Reshaping a nanobody against a Pre-C2HC domain-containing protein

Target, from Trichonephila clavata (possibly just one domain of the protein): MKQEFDSIPPLSERPLKVVIKGLLASTDINDIKTDLTNQGFPIIKVAQLTQRQSKFPLPLFMVEIRKHVPDAPDIFDLRKCCYLSVTVDWFRKRPGAT

Starting nanobody: QVQLVETGGGLVQTGGSLRLSCKASGRTDSIQVMGWFRQAPGKERDFVAKIYSRDGYTTYADSVKGRFTISRDNASNMVYLLMNNLKPEDTAVYYCAASLGLRLRGKGGDDANYWGQGTQVTVSS

A model of the two together, with the target as the first chain:
Amino acid sequence: MKQEFDSIPPLSERPLKVVIKGLLASTDINDIKTDLTNQGFPIIKVAQLTQRQSKFPLPLFMVEIRKHVPDAPDIFDLRKCCYLSVTVDWFRKRPGAT
Amino acid sequence: QVQLVETGGGLVQTGGSLRLSCKASGRTDSIQVMGWFRQAPGKERDFVAKIYSRDGYTTYADSVKGRFTISRDNASNMVYLLMNNLKPEDTAVYYCAASLGLRLRGKGGDDANYWGQGTQVTVSS
């Protein structure tokens, strides 16, 4: 099934990529993934953003979510994560990147 | 600075179909999400469906999943609500709504920045 160059593509489109704001920089990404999964979000990946040059960890967490999952809640309506009030924005790409 | 105008309401029999349209005009480039709410007499305004401008991502109220489809035509600044298999419970004034933020669904539509005037949908037996 894998490695067929002309295989039928999955129903997938690119995952939905968002940034969660309002968590502590010390928050464990596994706790974020567990919390969001328990709330019903189809989480693919959680990653902590870092400053571009220093690599210092930021209190910003990128979350990848599978789109088109039946009955999945809307991540943009998320109010709480890991006991804290949060907001959700689109993940922004750097200028000049594809 | 954004105006929303709904059209397409009317009277339809149970099991029928209707398509609502919402034309957005004005400074529409800052709108991040558009959607539909409905209000039956004596009830709060309830969320129906929404669509995000960036990815076309859609979500629906449980009561309309599988029957209603929200879509967008970027060329015309139109958002549509196709309503299939209509029931008397769907009778309401339907409102188009838009938000400059990413939340739309708050209680009664509190997150919305702009509203249309509403269009009546009546589903008869």

Residues are numbered sequentially along each chain, without an antibody numbering scheme. The site ran from the target's acidic D74 and D77 past F76, across a loop bearing R79, and along a strand ending in W90, with L16 to one side. The nanobody approached it through CDR2 and CDR3. All structures and binding outcomes here were computed, and none was measured in the lab. Each step applied one or more swaps to the best design so far, called the parent.

The first step was R54->H in CDR2. The arginine lay against the target's W90 and hydrogen-bonded to the backbone of F91. Predicted affinity was essentially unchanged, so the parent stayed. Histidine kept the W90 contact without the hydrogen bond, suggesting that the bond contributed little.

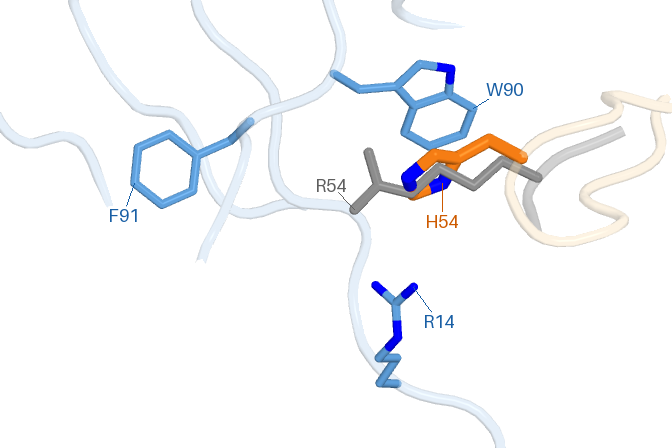
R54->H near the target's R14, W90 and F91, with the old side chain gray, the new one orange and target residues blue. In every panel, a dashed line is a polar contact in that particular model; the text goes by what most predictions agree on, which may be fewer bonds.

Next came Y57->H, replacing a CDR2 tyrosine that rested on the target's L16. This was expected to enhance affinity, and it became the parent. The histidine lay against the target's F76 and W90 instead. Its smaller ring may have fitted more easily beside this aromatic pair.

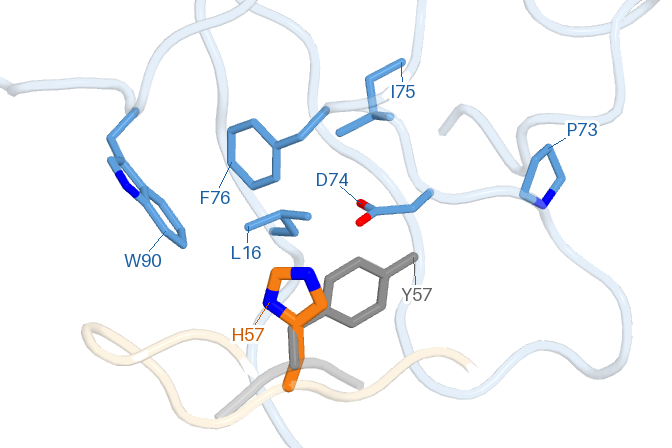
Y57->H with the target's L16, P73, D74, F76 and W90.

In CDR3, L102->N changed a leucine that touched the target's F76, D89 and W90. The variant was predicted to bind about as tightly and was not kept. Asparagine stayed against F76 and hydrogen-bonded to W90, while the nanobody's R103 gained a bond to the F76 backbone. The polar gains plausibly offset the lost hydrophobic packing.

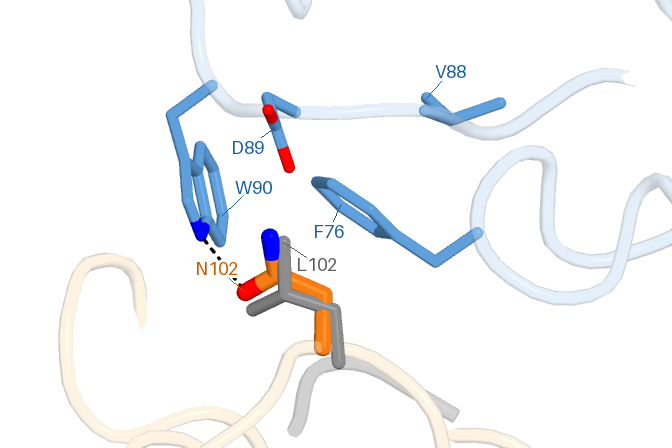
L102->N beside the target's F76, V88, D89 and W90.

The following step combined Y52->P + R54->Q + L104->G. Y52 hydrogen-bonded to the target's D74 and leaned on F76 and W90. In this parent R54 lay on W90 near the target's R92, and L104 grazed D77. The combination was expected to reduce affinity sharply and was discarded. No reliable bound arrangement emerged. Proline offers neither an aromatic ring nor a hydrogen-bond donor, and it constrains the backbone, but the three swaps could not be judged separately.

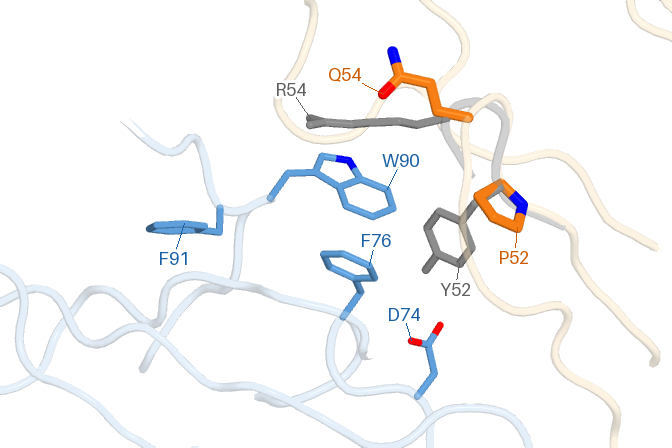
Y52->P and R54->Q laid onto the parent's pose, with the target's D74, F76, W90 and F91.

D55->N took the charge off a CDR2 aspartate that formed a salt bridge with the target's K67 and touched W90. The result was predicted to bind more weakly, so aspartate stayed. Asparagine still met W90, but the salt bridge disappeared, as did the contact between the nanobody's H57 and the target's F76. Since the two side chains are nearly the same shape, charge was the likely difference.

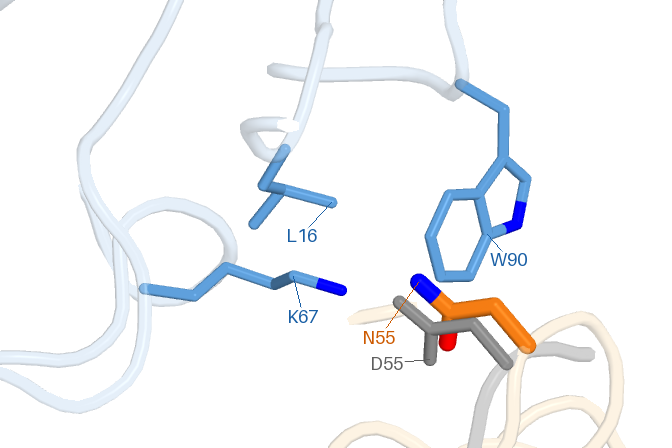
D55->N with the target's L16, K67 and W90.

Y52->H returned to the tyrosine that bonded to the target's D74 and lay against F76 and W90. Expected affinity hardly moved, and the parent was retained. Histidine preserved the D74 bond and F76 contact while giving up W90. A smaller ring that could still donate a hydrogen bond apparently sufficed.

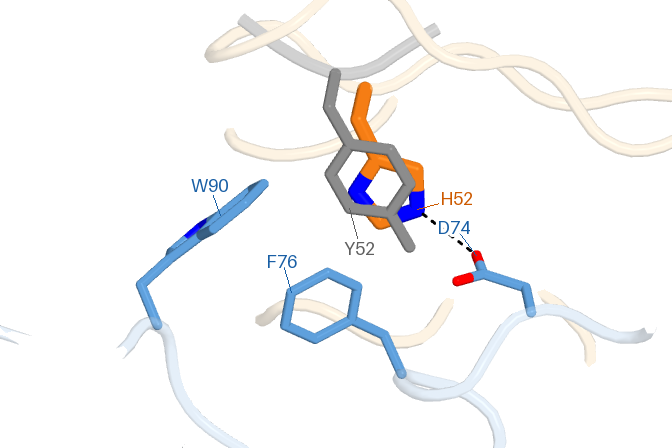
Y52->H beside the target's D74, F76 and W90.

Then came Y52->I + L102->F + R103->E. Y52 still met the target's D74, F76 and W90, and L102 met F76, D89 and W90. R103 hydrogen-bonded to the backbone of the target's L78 and V86 and lay along R79, despite their shared charge. This variant was predicted to bind far more weakly and was dropped. Its placement on the target was too uncertain to read contacts from. Glutamate might seem a natural partner for R79, but it cannot donate arginine's hydrogen bonds. Isoleucine likewise cannot bond to D74, and phenylalanine adds bulk, so any of the swaps could have contributed.

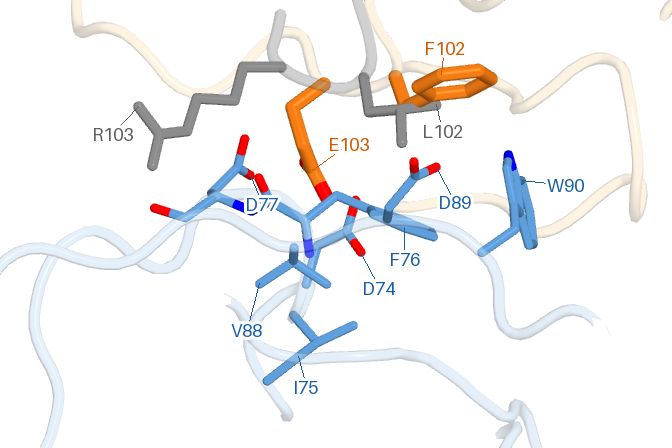
L102->F and R103->E laid onto the parent's pose, with the target's D74, F76, D77, V88, D89 and W90.

G106->A added a methyl group to a CDR3 glycine that only brushed the target's R79. It made no appreciable difference to predicted affinity and was not adopted. Alanine brushed R79 just as lightly, as might be expected at the rim of an interface.

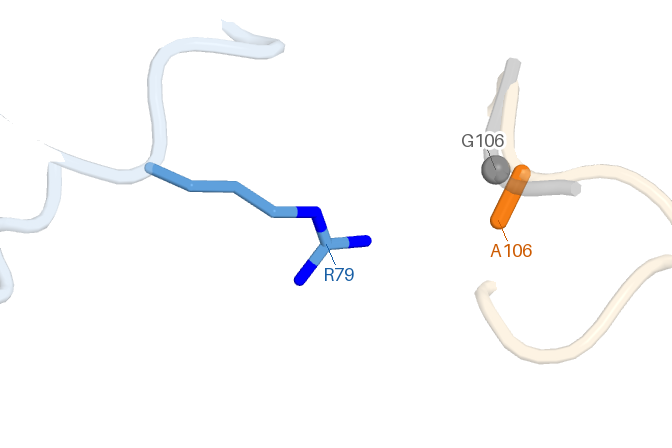
G106->A near the target's R79.

R103->W changed only the arginine that lay along the target's R79 and bonded to the L78 and V86 backbone. A large drop in affinity was predicted, and arginine stayed. The variant had no dependable docked position. A rigid indole probably could not reproduce the reach and multiple hydrogen-bond donors of arginine.

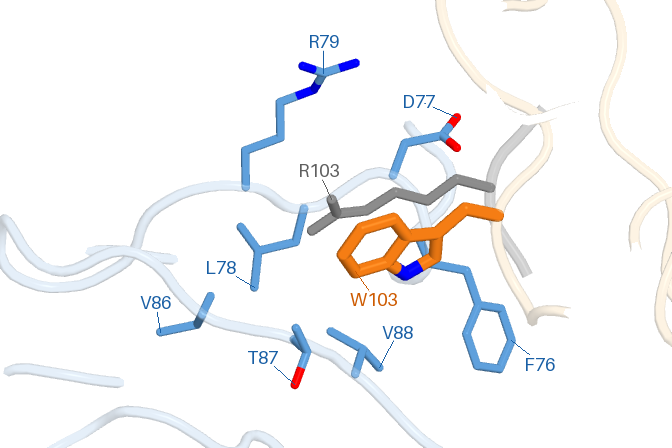
R103->W with the target's F76, D77, L78, R79, V86 and V88.

In CDR1, Q32->I replaced a glutamine in marginal contact with the target's W90. The swap was expected to reduce affinity and was set aside. Isoleucine made no consistent contact with the target. So slight a change in contacts did not really explain the outcome.

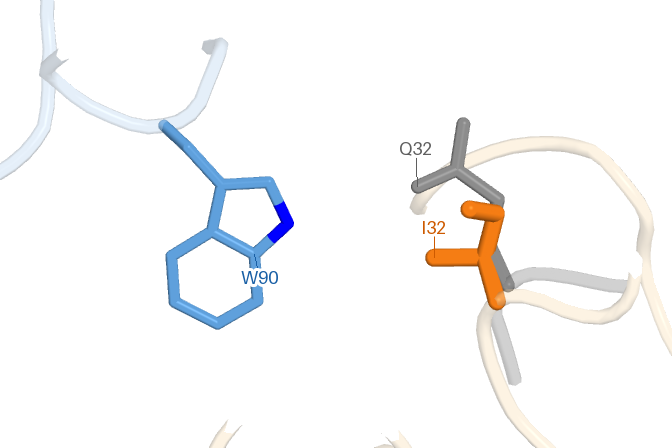
Q32->I near the target's W90.

Another step joined Y52->H + T59->F + L102->N. Y52 engaged the target's D74, F76 and W90, T59 now only skimmed D74, and L102 touched F76, D89 and W90. Together they were predicted to bind more tightly, and all three entered the parent. H52 bonded to D74 and lay against it and F76, while F59 covered the target's P73 and D74. N102 touched F76 and hydrogen-bonded to D89, W90 and the V88 backbone. Aromatic rings often sit well on proline, and the other two swaps had each been neutral alone. Still, T59->F was never tried by itself, so the gain could have depended on the combination.

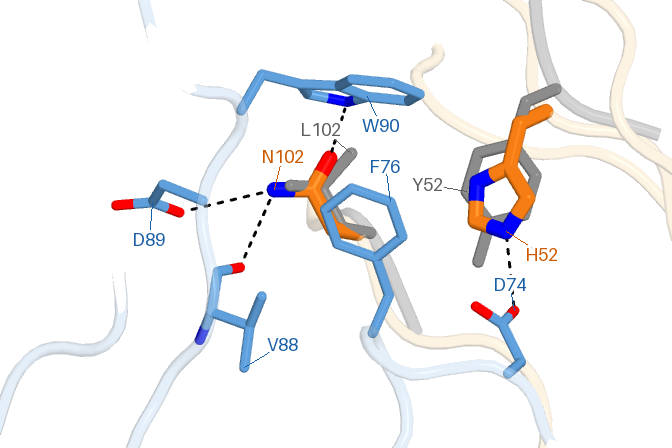
L102->N and Y52->H with the target's D74, F76, V88, D89 and W90.

R54->G removed the side chain that rested on the target's W90 near the positively charged R92. Weaker binding was predicted, so the parent stood. Glycine scarcely reached W90. Given that histidine had been tolerated, covering W90 seemed to matter more than the charge, although glycine may also have loosened the loop.

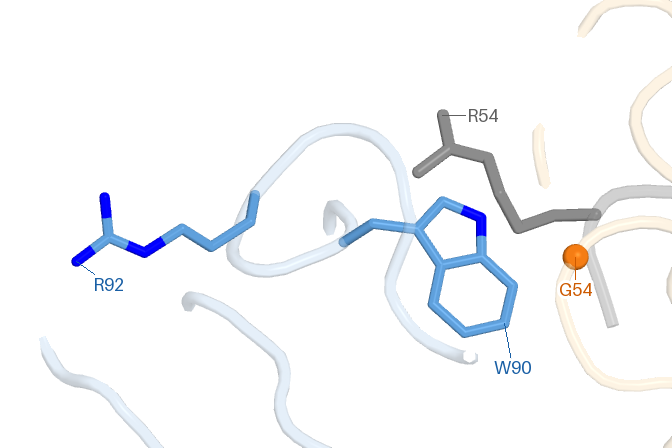
R54->G beside the target's W90 and R92.

R105->S shortened a CDR3 arginine that lay against the target's D77. This was expected to enhance affinity and was carried forward. Serine kept the D77 contact, so the contacts alone did not account for the gain. The arginine had formed no salt bridge there, and removing a long, flexible, positive side chain near the target's R79 may have helped.

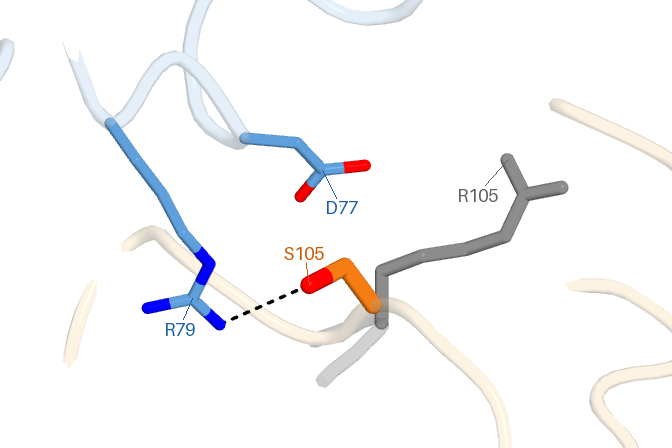
R105->S with the target's D77 and R79.

K50->R + F59->W + L104->A followed. K50 formed salt bridges with the target's D74 and D77, F59 covered P73 and D74, and L104 lightly touched D77. The trio was predicted to bind much more weakly and was rejected. No trustworthy complex was obtained. Larger side chains at 50 and 59 might have crowded the area around D74, but none of these swaps was isolated.

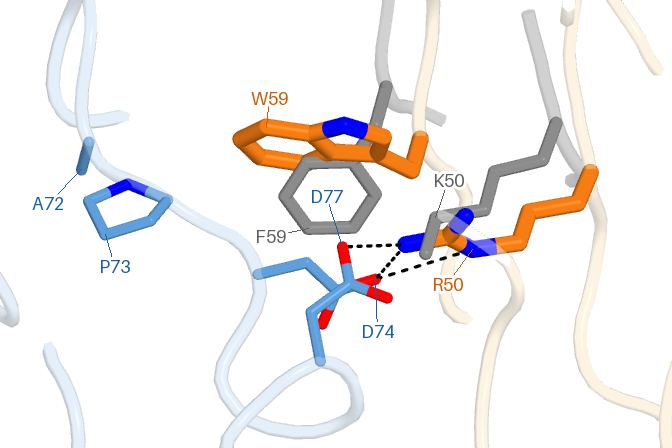
F59->W and K50->R with the target's A72, P73, D74 and D77.

N102->Q added one methylene to the asparagine that touched the target's F76 and bonded to D89, W90 and the V88 backbone. Affinity was expected to fall, and asparagine stayed. Glutamine kept the F76 contact and W90 bond but lost the bonds to V88 and D89, and the nanobody's S105 came away from D77. The extra length probably put the amide out of register with the strand.

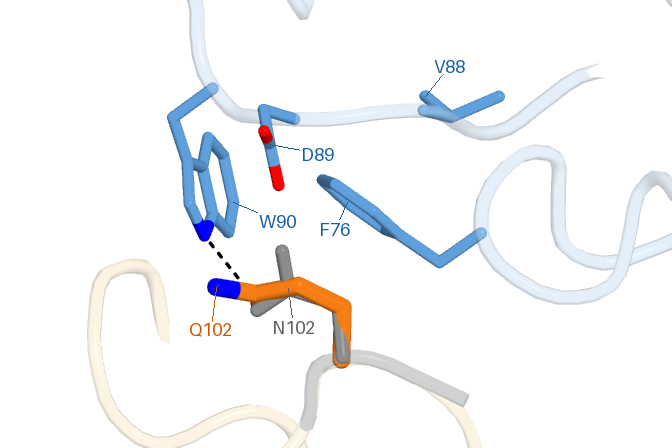
N102->Q beside the target's F76, V88, D89 and W90.

S105->Y put a large ring in place of the serine resting on the target's D77. The variant was predicted to bind more weakly and went no further. Tyrosine made only glancing contact with D77. With serine outperforming both arginine and tyrosine, the position appeared to suit a small side chain.

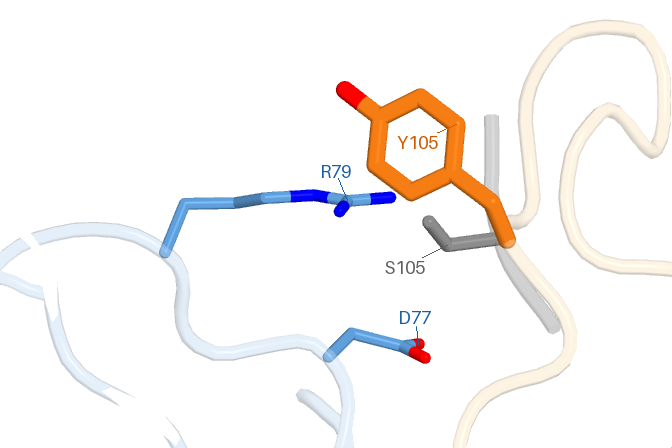
S105->Y near the target's D77 and R79.

R54->W offered an indole where arginine lay on the target's W90, close to R92. It was expected to reduce affinity greatly and was not kept. Tryptophan did reach both F76 and W90, and the nanobody's K65 and N102 gained packing against the target's D71 and W90, respectively. However, its H52 lost packing against D74, its D55 left W90, and its N102 lost the bond to D89. The bulky ring seemed to win contacts by displacing its neighbors.

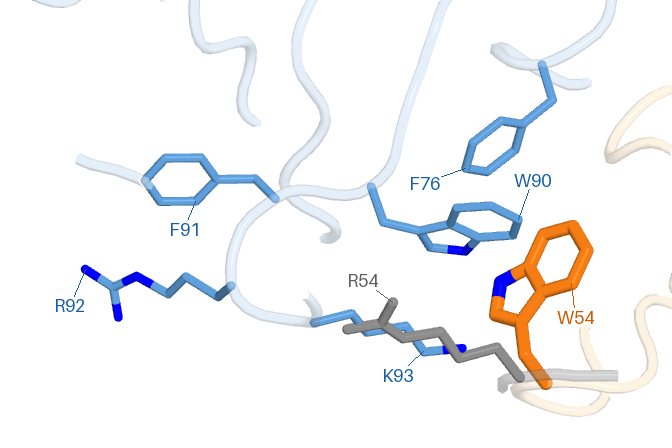
R54->W with the target's F76, W90, F91, R92 and K93.

R103->L replaced the arginine that lay against the target's D77 and R79 and bonded to the L78 and V86 backbone. Much weaker binding was predicted, leaving the parent in place. Leucine touched only D77, and the neighboring N102 lost its bonds to the target's V88 and D89. As with tryptophan, the result suggested that arginine's backbone bonds anchored CDR3 and outweighed any repulsion from R79.

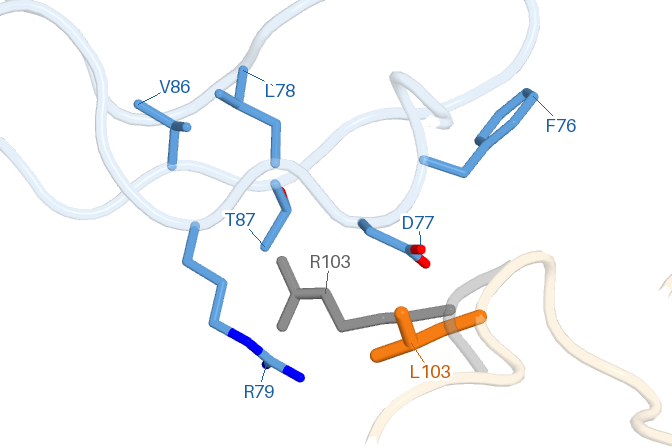
R103->L with the target's F76, D77, L78, R79, V86 and T87.

The best design overall carried Y52->H + Y57->H + T59->F + L102->N + R105->S. It was predicted to bind far more tightly than the starting nanobody, with moderate confidence in the modeled interface.

Final nanobody: QVQLVETGGGLVQTGGSLRLSCKASGRTDSIQVMGWFRQAPGKERDFVAKIHSRDGHTFYADSVKGRFTISRDNASNMVYLLMNNLKPEDTAVYYCAASLGNRLSGKGGDDANYWGQGTQVTVSS

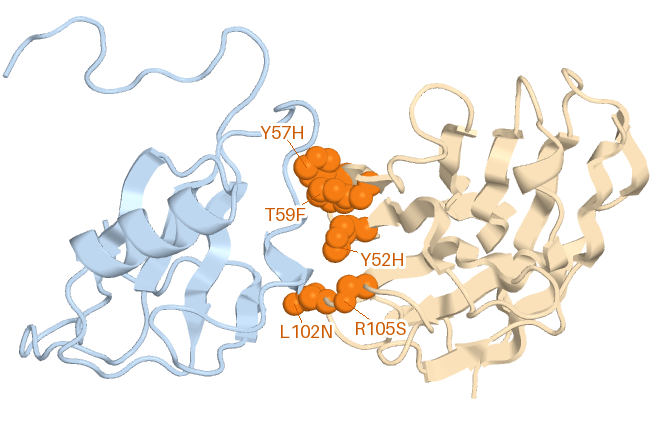
The whole final complex, with the target pale blue, the nanobody pale orange and the side chains that differ from the start as orange spheres.

For this target, the predictions favored a CDR3 fastened by hydrogen bonds: arginine at 103 for the target's L78 and V86 backbone, and asparagine at 102 for V88, D89 and W90, though leucine did about as well there in an earlier parent. In CDR2 they favored a hydrogen-bonding ring at 52 facing the target's D74 and F76, arginine or histidine at 54 against W90, and a negative charge at 55 for K67. Histidine was preferred to tyrosine at 57, although its direct contacts did not persist in the final model. Phenylalanine at 59 over the target's P73 was supported only in combination. The nanobody's K50, K65 and D111 formed salt bridges with the target's D74 and D77, D71, and R79, respectively, but none was tested alone.

The predictions also favored a small residue at 105 and glutamine over isoleucine at 32. They argued against hydrophobic replacements for the nanobody's R103, lengthening N102, neutralizing D55, and either removing the side chain at 54 or enlarging it to tryptophan.